A glutamate on one of its helices marks the site addressed here on SdhE, an FAD assembly factor from Alcanivoracaceae. The binder is a nanobody, numbered sequentially along its chain.

Target: MSLADLKRRYRWQCRRGASEVEVVLYGYLDHHFEQDSEANRALFPKLLECADVDMLEWFTARSEPQDLELRAYVRHILGLVSTPS

Starting nanobody: QVQLVESGGGVVQPGRSLRLSCAASGSISKILLIGWYRQAPGKQRELVASIIIGNGETNYADSVKGRFTISRDNSKNTMYLQMNSLKPEDTAVYYCYASLLIRNSYGLRTLTSYWGQGTQVTVSS

Predicted starting complex, target first:
């Protein structure tokens, strides 16, 4: 499966109905996913399986993932996402 | 820093329409997400509608789908909520909000929301 095909599949999975979760997921997927490391890209489906409530807390810094690998990934994503220039 | 100013609230009869406006100023180029929440007396604040700035994706609460429309005027940095077919259960204070990624007190970038002061919408016969 090409990286473009994978990105399109994951983009479908970013539709959560929770705007704050979606803006972070779309921001990363649309602008940073393809140029990220293979190791980081492999974590994205794991992040997508998480509950929206949990991700909302993580993205607003009300809590962090217990899994240390996922925690580092969330911090990485939040460091990358911005308004497209 | 983002400042948000709502207008357009009021008292209307059921079935009528209102248009709310939200004017944004300050660091508006950094806004990732903008929208409306509402809070009725004794209830929690709930999402009404939102727009993701980068891709235009919108979300609506199920209770307002088909009746409310969120839109944006980029030239005036203004967002609108067109509220049609208003019902008594739409009575609430409506808050404009905007979300940005900002570095918190621990140095981490986090999604942070700014809020307007609110505008009252009352739907009664």
């Amino acid at each position: 499966m090409s990286l473009a095909d994978l990105k399109r599949r994951y983009r479908w999975q970013c539709r959560r109905g929770a705007s704050e979760v979606e803006v972070v997921l779309y921001g990363y997927l649309d602008h940073h996913f393809e140029q990220d490391s293979e190791a980081n890209r492999a974590l994205f489906p794991k992040l997508l399986e998480c509950a929206d409530v949990d991700m909302l807390e993580w993205f607003t810094a009300r809590s962090e993932p217990q899994d240390l690998e996922l925690r580092a990934y969330v911090r990485h994503i939040l460091g990358l996402v911005s308004t497209p220039s | 820093q983002v400042q948000l100013v709502e207008s357009g609230g009021g008292v209307v009869q059921p079935g009528r329409s209102l248009r709310l406006s939200c004017a944004a100023s300050g660091s508006i180029s950094k806004i990732l997400l903008i929208g409306w929440y509402r809070q009725a007396p004794g209830k929690q604040r709930e999402l009404v509608a939102s727009i993701i700035i980068g891709n235009g994706e919108t979300n609506y609460a199920d209770s307002v789908k088909g009746r409310f429309t969120i839109s944006r005027d980029n030239s005036k940095n203004t967002m609108y909520l067109q509220m049609n077919s208003l019902k008594p259960e739409d009575t609430a204070v409506y808050y404009c909000y905007a979300s940005l990624l900002i570095r918190n007190s621990y140095g981490l970038r986090t999604l942070t929301s700014y809020w307007g002061q609110g505008t009252q919408v009352t739907v009664s016969s």

That glutamate, Glu20, hydrogen-bonds to the nanobody's Tyr37 and touches its Leu33 and Leu111. Every structure and outcome here is computed, not measured. Each variant is compared with the parent sequence, the best design so far, and its mutations are kept only where stated.

## Tyrosine at 52

With tyrosine in place of Ile52, predicted affinity is far lower than the parent's. This CDR2 isoleucine lies against the target's Glu22, Val23 and Tyr26, whereas the variant finds no reliable binding position. An aromatic ring is probably too bulky here.

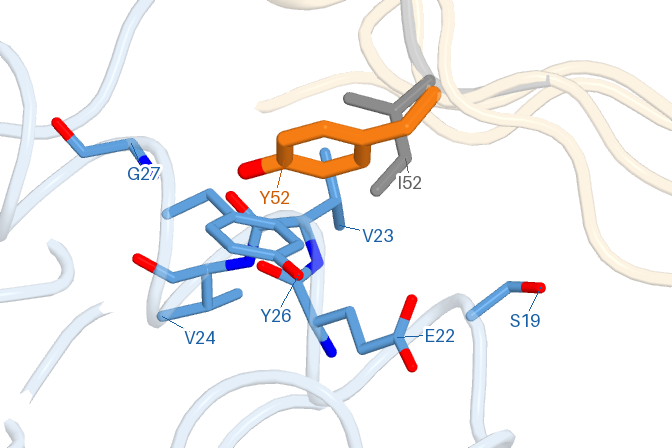
Tyrosine in place of Ile52, overlaid on the parent pose near Glu22, Val23 and Tyr26, with the old side chain gray, the new orange and the target blue. Here and below, any dashes link polar atoms that lie close in one sampled model; the discussion ignores those that don't recur across predictions.

## Serine at 57

Serine in place of Glu57 leaves a much weaker predicted binder. The CDR2 glutamate rests on the target's Tyr26, and with serine the complex is uncertain. Serine may be too short to reach the ring.

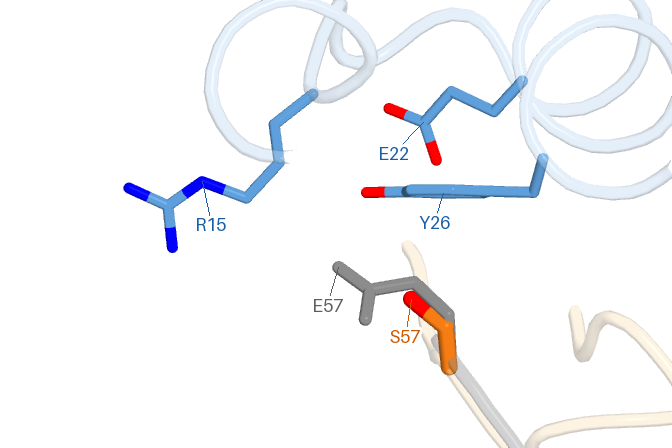
Serine in place of Glu57, overlaid on the parent pose near the target's Arg15, Glu22 and Tyr26.

## Threonine at 54

The variant with threonine in place of Gly54 is expected to be a far poorer binder. The glycine only grazes the target's Pro84, so contacts hardly explain why the variant cannot be placed reliably. CDR2 may need glycine's backbone freedom.

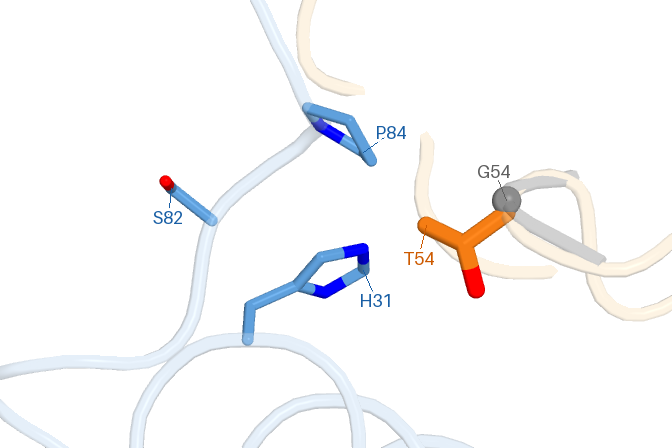
Threonine in place of Gly54, overlaid on the parent pose near the target's His31 and Pro84.

## Aromatics at 32 and 52

With tyrosine in place of Leu32 and phenylalanine in place of Ile52, the nanobody is modelled to bind much less strongly. Leu32, in CDR1, normally meets the target's Ser82 and Thr83, but no trustworthy complex emerges. Crowding at 52 would fit the earlier tyrosine result, though either mutation could be responsible.

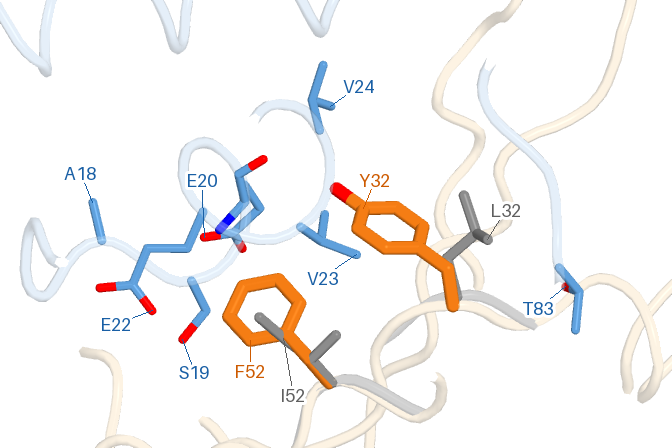
Tyrosine in place of Leu32 and phenylalanine in place of Ile52, overlaid on the parent pose near the target's Glu22, Val23 and Thr83.

## Branching at 57 and 111

For threonine in place of Glu57 with isoleucine in place of Leu111, computed affinity falls sharply. Leu111, in CDR3, touches the target's Glu20 and Val23 and pairs backbone to backbone with Phe59. The variant's placement is unresolved. Threonine may fall short of Tyr26, or isoleucine's branching may disturb the pairing.

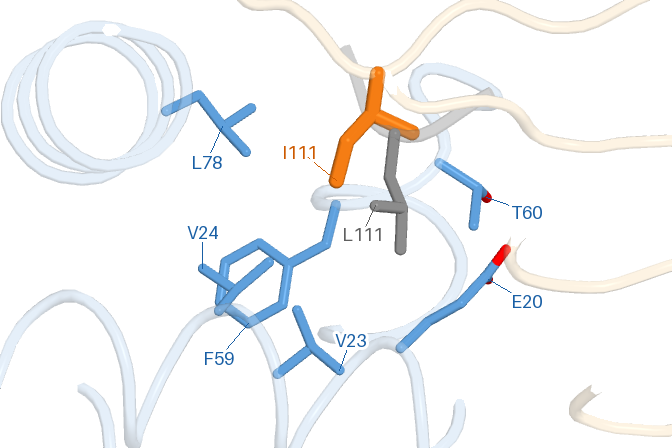
Isoleucine in place of Leu111, near the target's Glu20, Val23 and Phe59.

## Threonine at 109

Threonine in place of Arg109 makes the nanobody a far weaker binder in prediction. This CDR3 arginine hydrogen-bonds to the backbone of the target's Leu78, Gly79 and Val81, where a helix ends. The variant has no dependable pose, plausibly because threonine cannot span those groups.

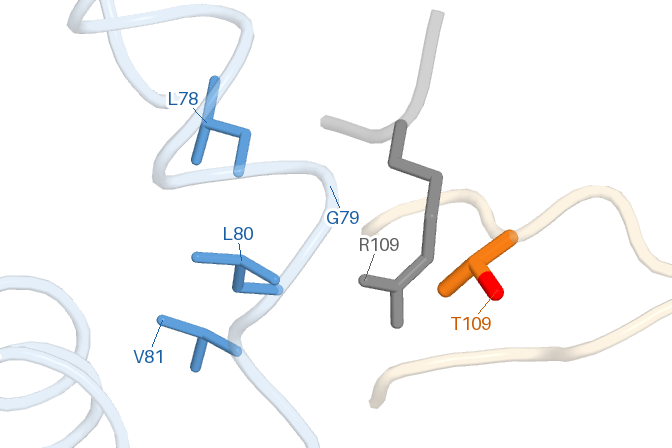
Threonine in place of Arg109, overlaid on the parent pose near the target's Leu78, Gly79 and Val81.

## Tyrosine at 30, alanine at 109

Carrying tyrosine in place of Lys30 and alanine in place of Arg109, the variant is a much poorer predicted binder. It also docks differently. Position 30 trades a backbone hydrogen bond to the target's Thr83 for contact with Thr60 and Arg62, while 109 moves to Ser19 and Glu20. Losing the arginine may release the pose, but its effect is not isolated.

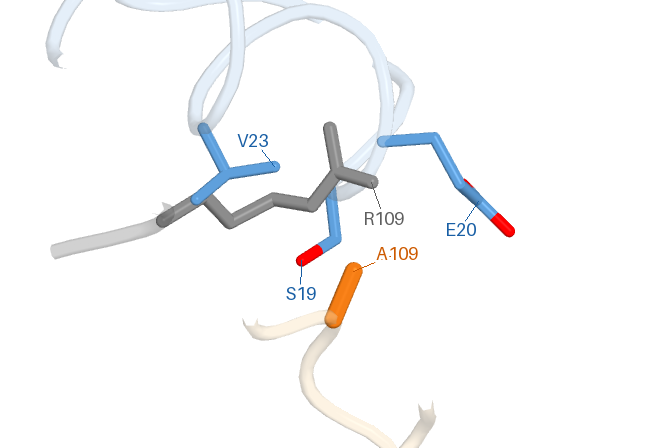
Alanine in place of Arg109, with the parent overlaid on the new pose near the target's Ser19, Glu20 and Val23.

## Leucine at 109

With leucine in place of Arg109, the variant is computed to bind far less strongly, and its position is uncertain. Leucine's side chain donates no hydrogen bonds to the target's backbone. All three replacements suggest that arginine's long, polar reach matters.

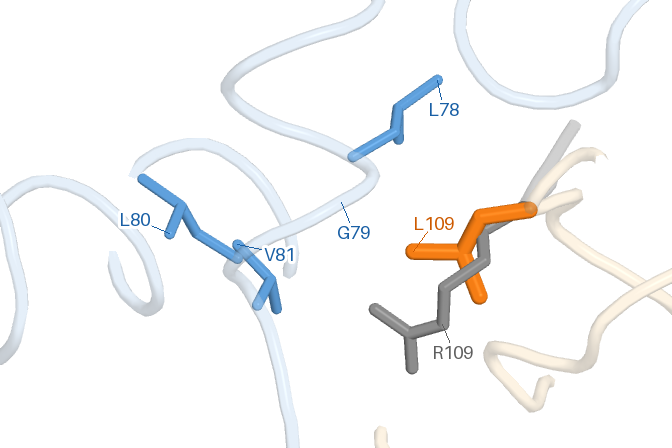
Leucine in place of Arg109, overlaid on the parent pose near the target's Leu78, Gly79 and Val81.

## Arginine at 50

Arginine in place of Ser50 gives much lower predicted affinity. The CDR2 serine hydrogen-bonds to the target's Ser19, while the variant yields no convincing complex. There is probably little room for anything larger.

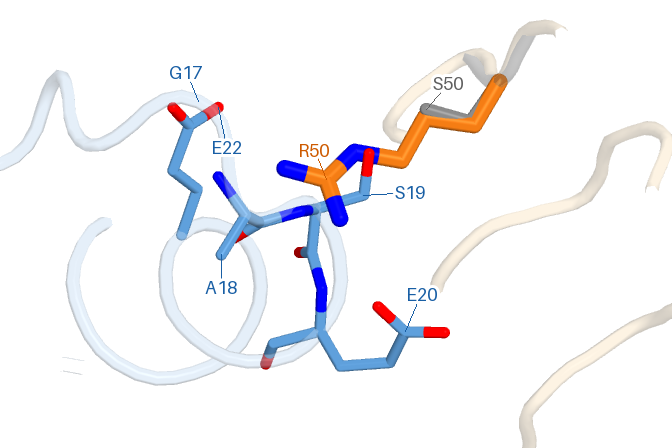
Arginine in place of Ser50, overlaid on the parent pose near the target's Ser19, Glu20 and Glu22.

## Proline at 54

Proline in place of Gly54 leaves a far weaker modelled binder, with no settled pose. The faint contact with the target's Pro84 again explains little. Like threonine, proline restricts the backbone, which may distort the loop.

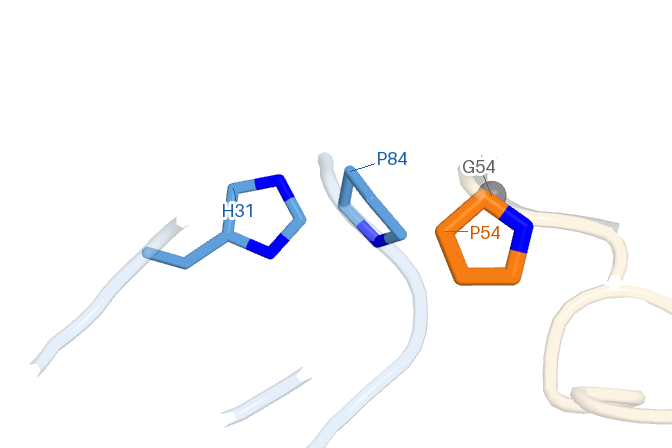
Proline in place of Gly54, overlaid on the parent pose near the target's His31 and Pro84.

## Phenylalanine at 111

The variant with phenylalanine in place of Leu111 is predicted to be a much less effective binder. Leucine's contacts with the target's Glu20, Val23 and Phe59 give way to an uncertain complex. Together with the isoleucine variant, this suggests a space sensitive to shape.

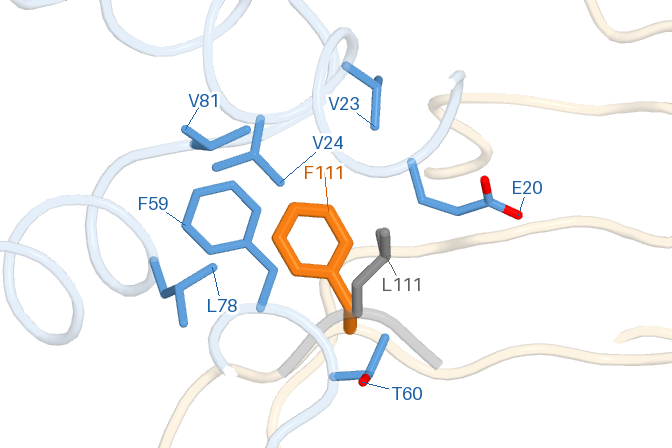
Phenylalanine in place of Leu111, overlaid on the parent pose near the target's Glu20, Val23 and Phe59.

## Asparagines at 50 and 101

With asparagine in place of both Ser50 and Leu101, expected binding is far weaker, and the nanobody cannot be placed reliably. One mutation enlarges the partner of the target's Ser19, and the other turns a greasy CDR3 contact with Val81 polar. Either could be costly.

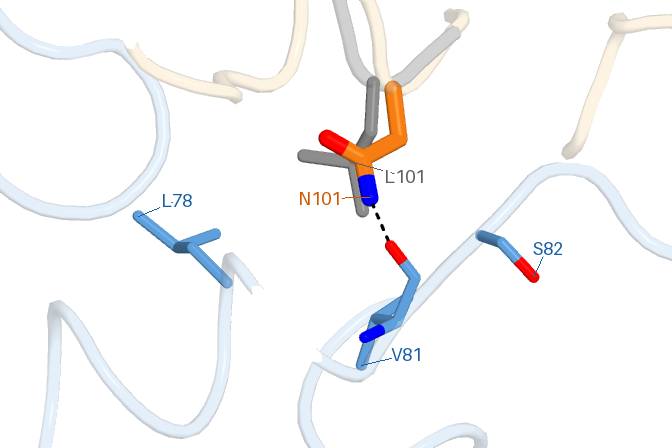
Asparagine in place of Leu101, near the target's Leu78, Val81 and Ser82.

## Leucine at 57, phenylalanine at 110

For leucine in place of Glu57 with phenylalanine in place of Thr110, predicted affinity is higher, and both are carried forward. Leu57 keeps the contact with the target's Tyr26 while removing a negative charge near Glu22. Phe110, in CDR3, covers Thr60 as well as Ala61. Added nonpolar contact may help, though neither mutation can claim the credit alone.

Elsewhere, the nanobody's Asn59 gains a hydrogen bond to Arg15, and Arg109 one to Ser82. Its Ser29 and Lys30 lose their backbone bonds to Thr83, and Ile52 leaves Tyr26.

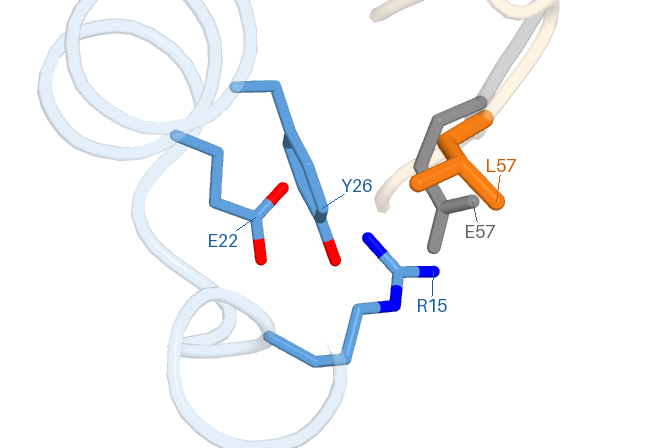
Leucine in place of Glu57, near the target's Arg15, Glu22 and Tyr26.

## Lysine at 97

Lysine in place of Tyr97 makes a stronger predicted binder and joins the parent sequence. The CDR3 tyrosine only brushes the target's Ser19 and Glu20, whereas lysine forms a salt bridge with Glu20, the likely source of the gain. The nanobody also recovers both bonds to Thr83 and its Phe110 reaches Leu78, while Arg109 lets go of Ser82.

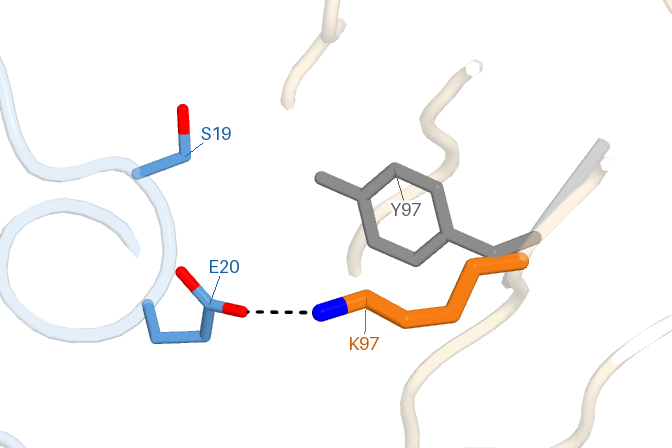
Lysine in place of Tyr97, near the target's Ser19 and Glu20.

## Tryptophan at 110

The variant with tryptophan in place of Phe110 is a far weaker binder by prediction. Phenylalanine fits against the target's Thr60, Ala61 and Leu78, but tryptophan ends up just skimming Val53. The double ring seems too large for the original niche.

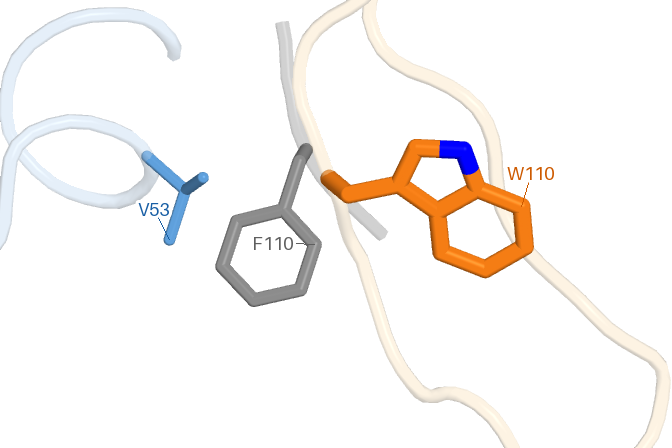
Tryptophan in place of Phe110, with the parent overlaid on the new pose near the target's Val53.

## Arginine at 57, glutamine at 58

With arginine in place of Leu57 and glutamine in place of Thr58, modelled binding is about as strong as the parent's, so the parent stays. Leu57 lies against the target's Arg15 and Tyr26. Arginine keeps Tyr26 and forms a salt bridge with Glu22, but brings like charge close to Arg15. Gln58 lacks threonine's backbone bond to Arg15, the nanobody's Asn59 loses Arg15 and Gly17, and Leu111 loses Val23. Gains and losses may cancel.

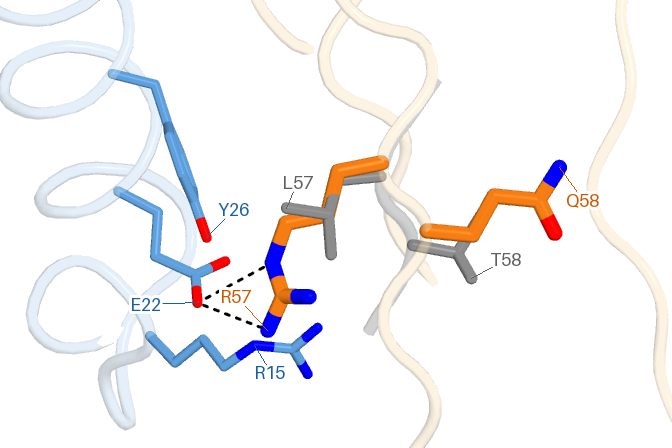
Arginine in place of Leu57 and glutamine in place of Thr58, near the target's Arg15, Glu22 and Tyr26.

## What the target wants

The best design carries Leu57, Lys97 and Phe110. It is predicted to bind far better than the starting nanobody, through a confidently modelled interface.

Final nanobody: QVQLVESGGGVVQPGRSLRLSCAASGSISKILLIGWYRQAPGKQRELVASIIIGNGLTNYADSVKGRFTISRDNSKNTMYLQMNSLKPEDTAVYYCKASLLIRNSYGLRFLTSYWGQGTQVTVSS

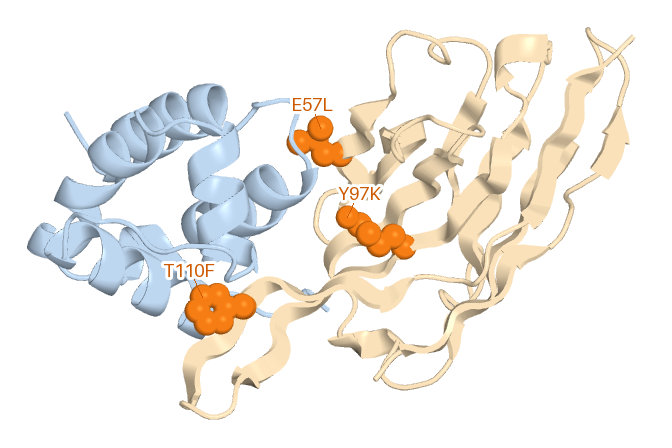
The final complex, with the target pale blue, the nanobody pale orange and the changed side chains as orange spheres.

The predictions favor lysine at nanobody position 97 to meet the target's Glu20, and arginine at 109 to bond with the backbone of Leu78, Gly79 and Val81. They favor a small hydroxyl at 50 for Ser19, and aliphatic side chains at 52 and 111 beside Val23. Leucine at 57, reaching Tyr26, and phenylalanine at 110, against Thr60, Ala61 and Leu78, do well together. The binder's Tyr37, Asn59 and CDR1 backbone supply further hydrogen bonds.

They argue against aromatics at 52 or 111, tryptophan at 110, larger residues at 50, short polar ones at 57, and replacing Gly54 or Arg109.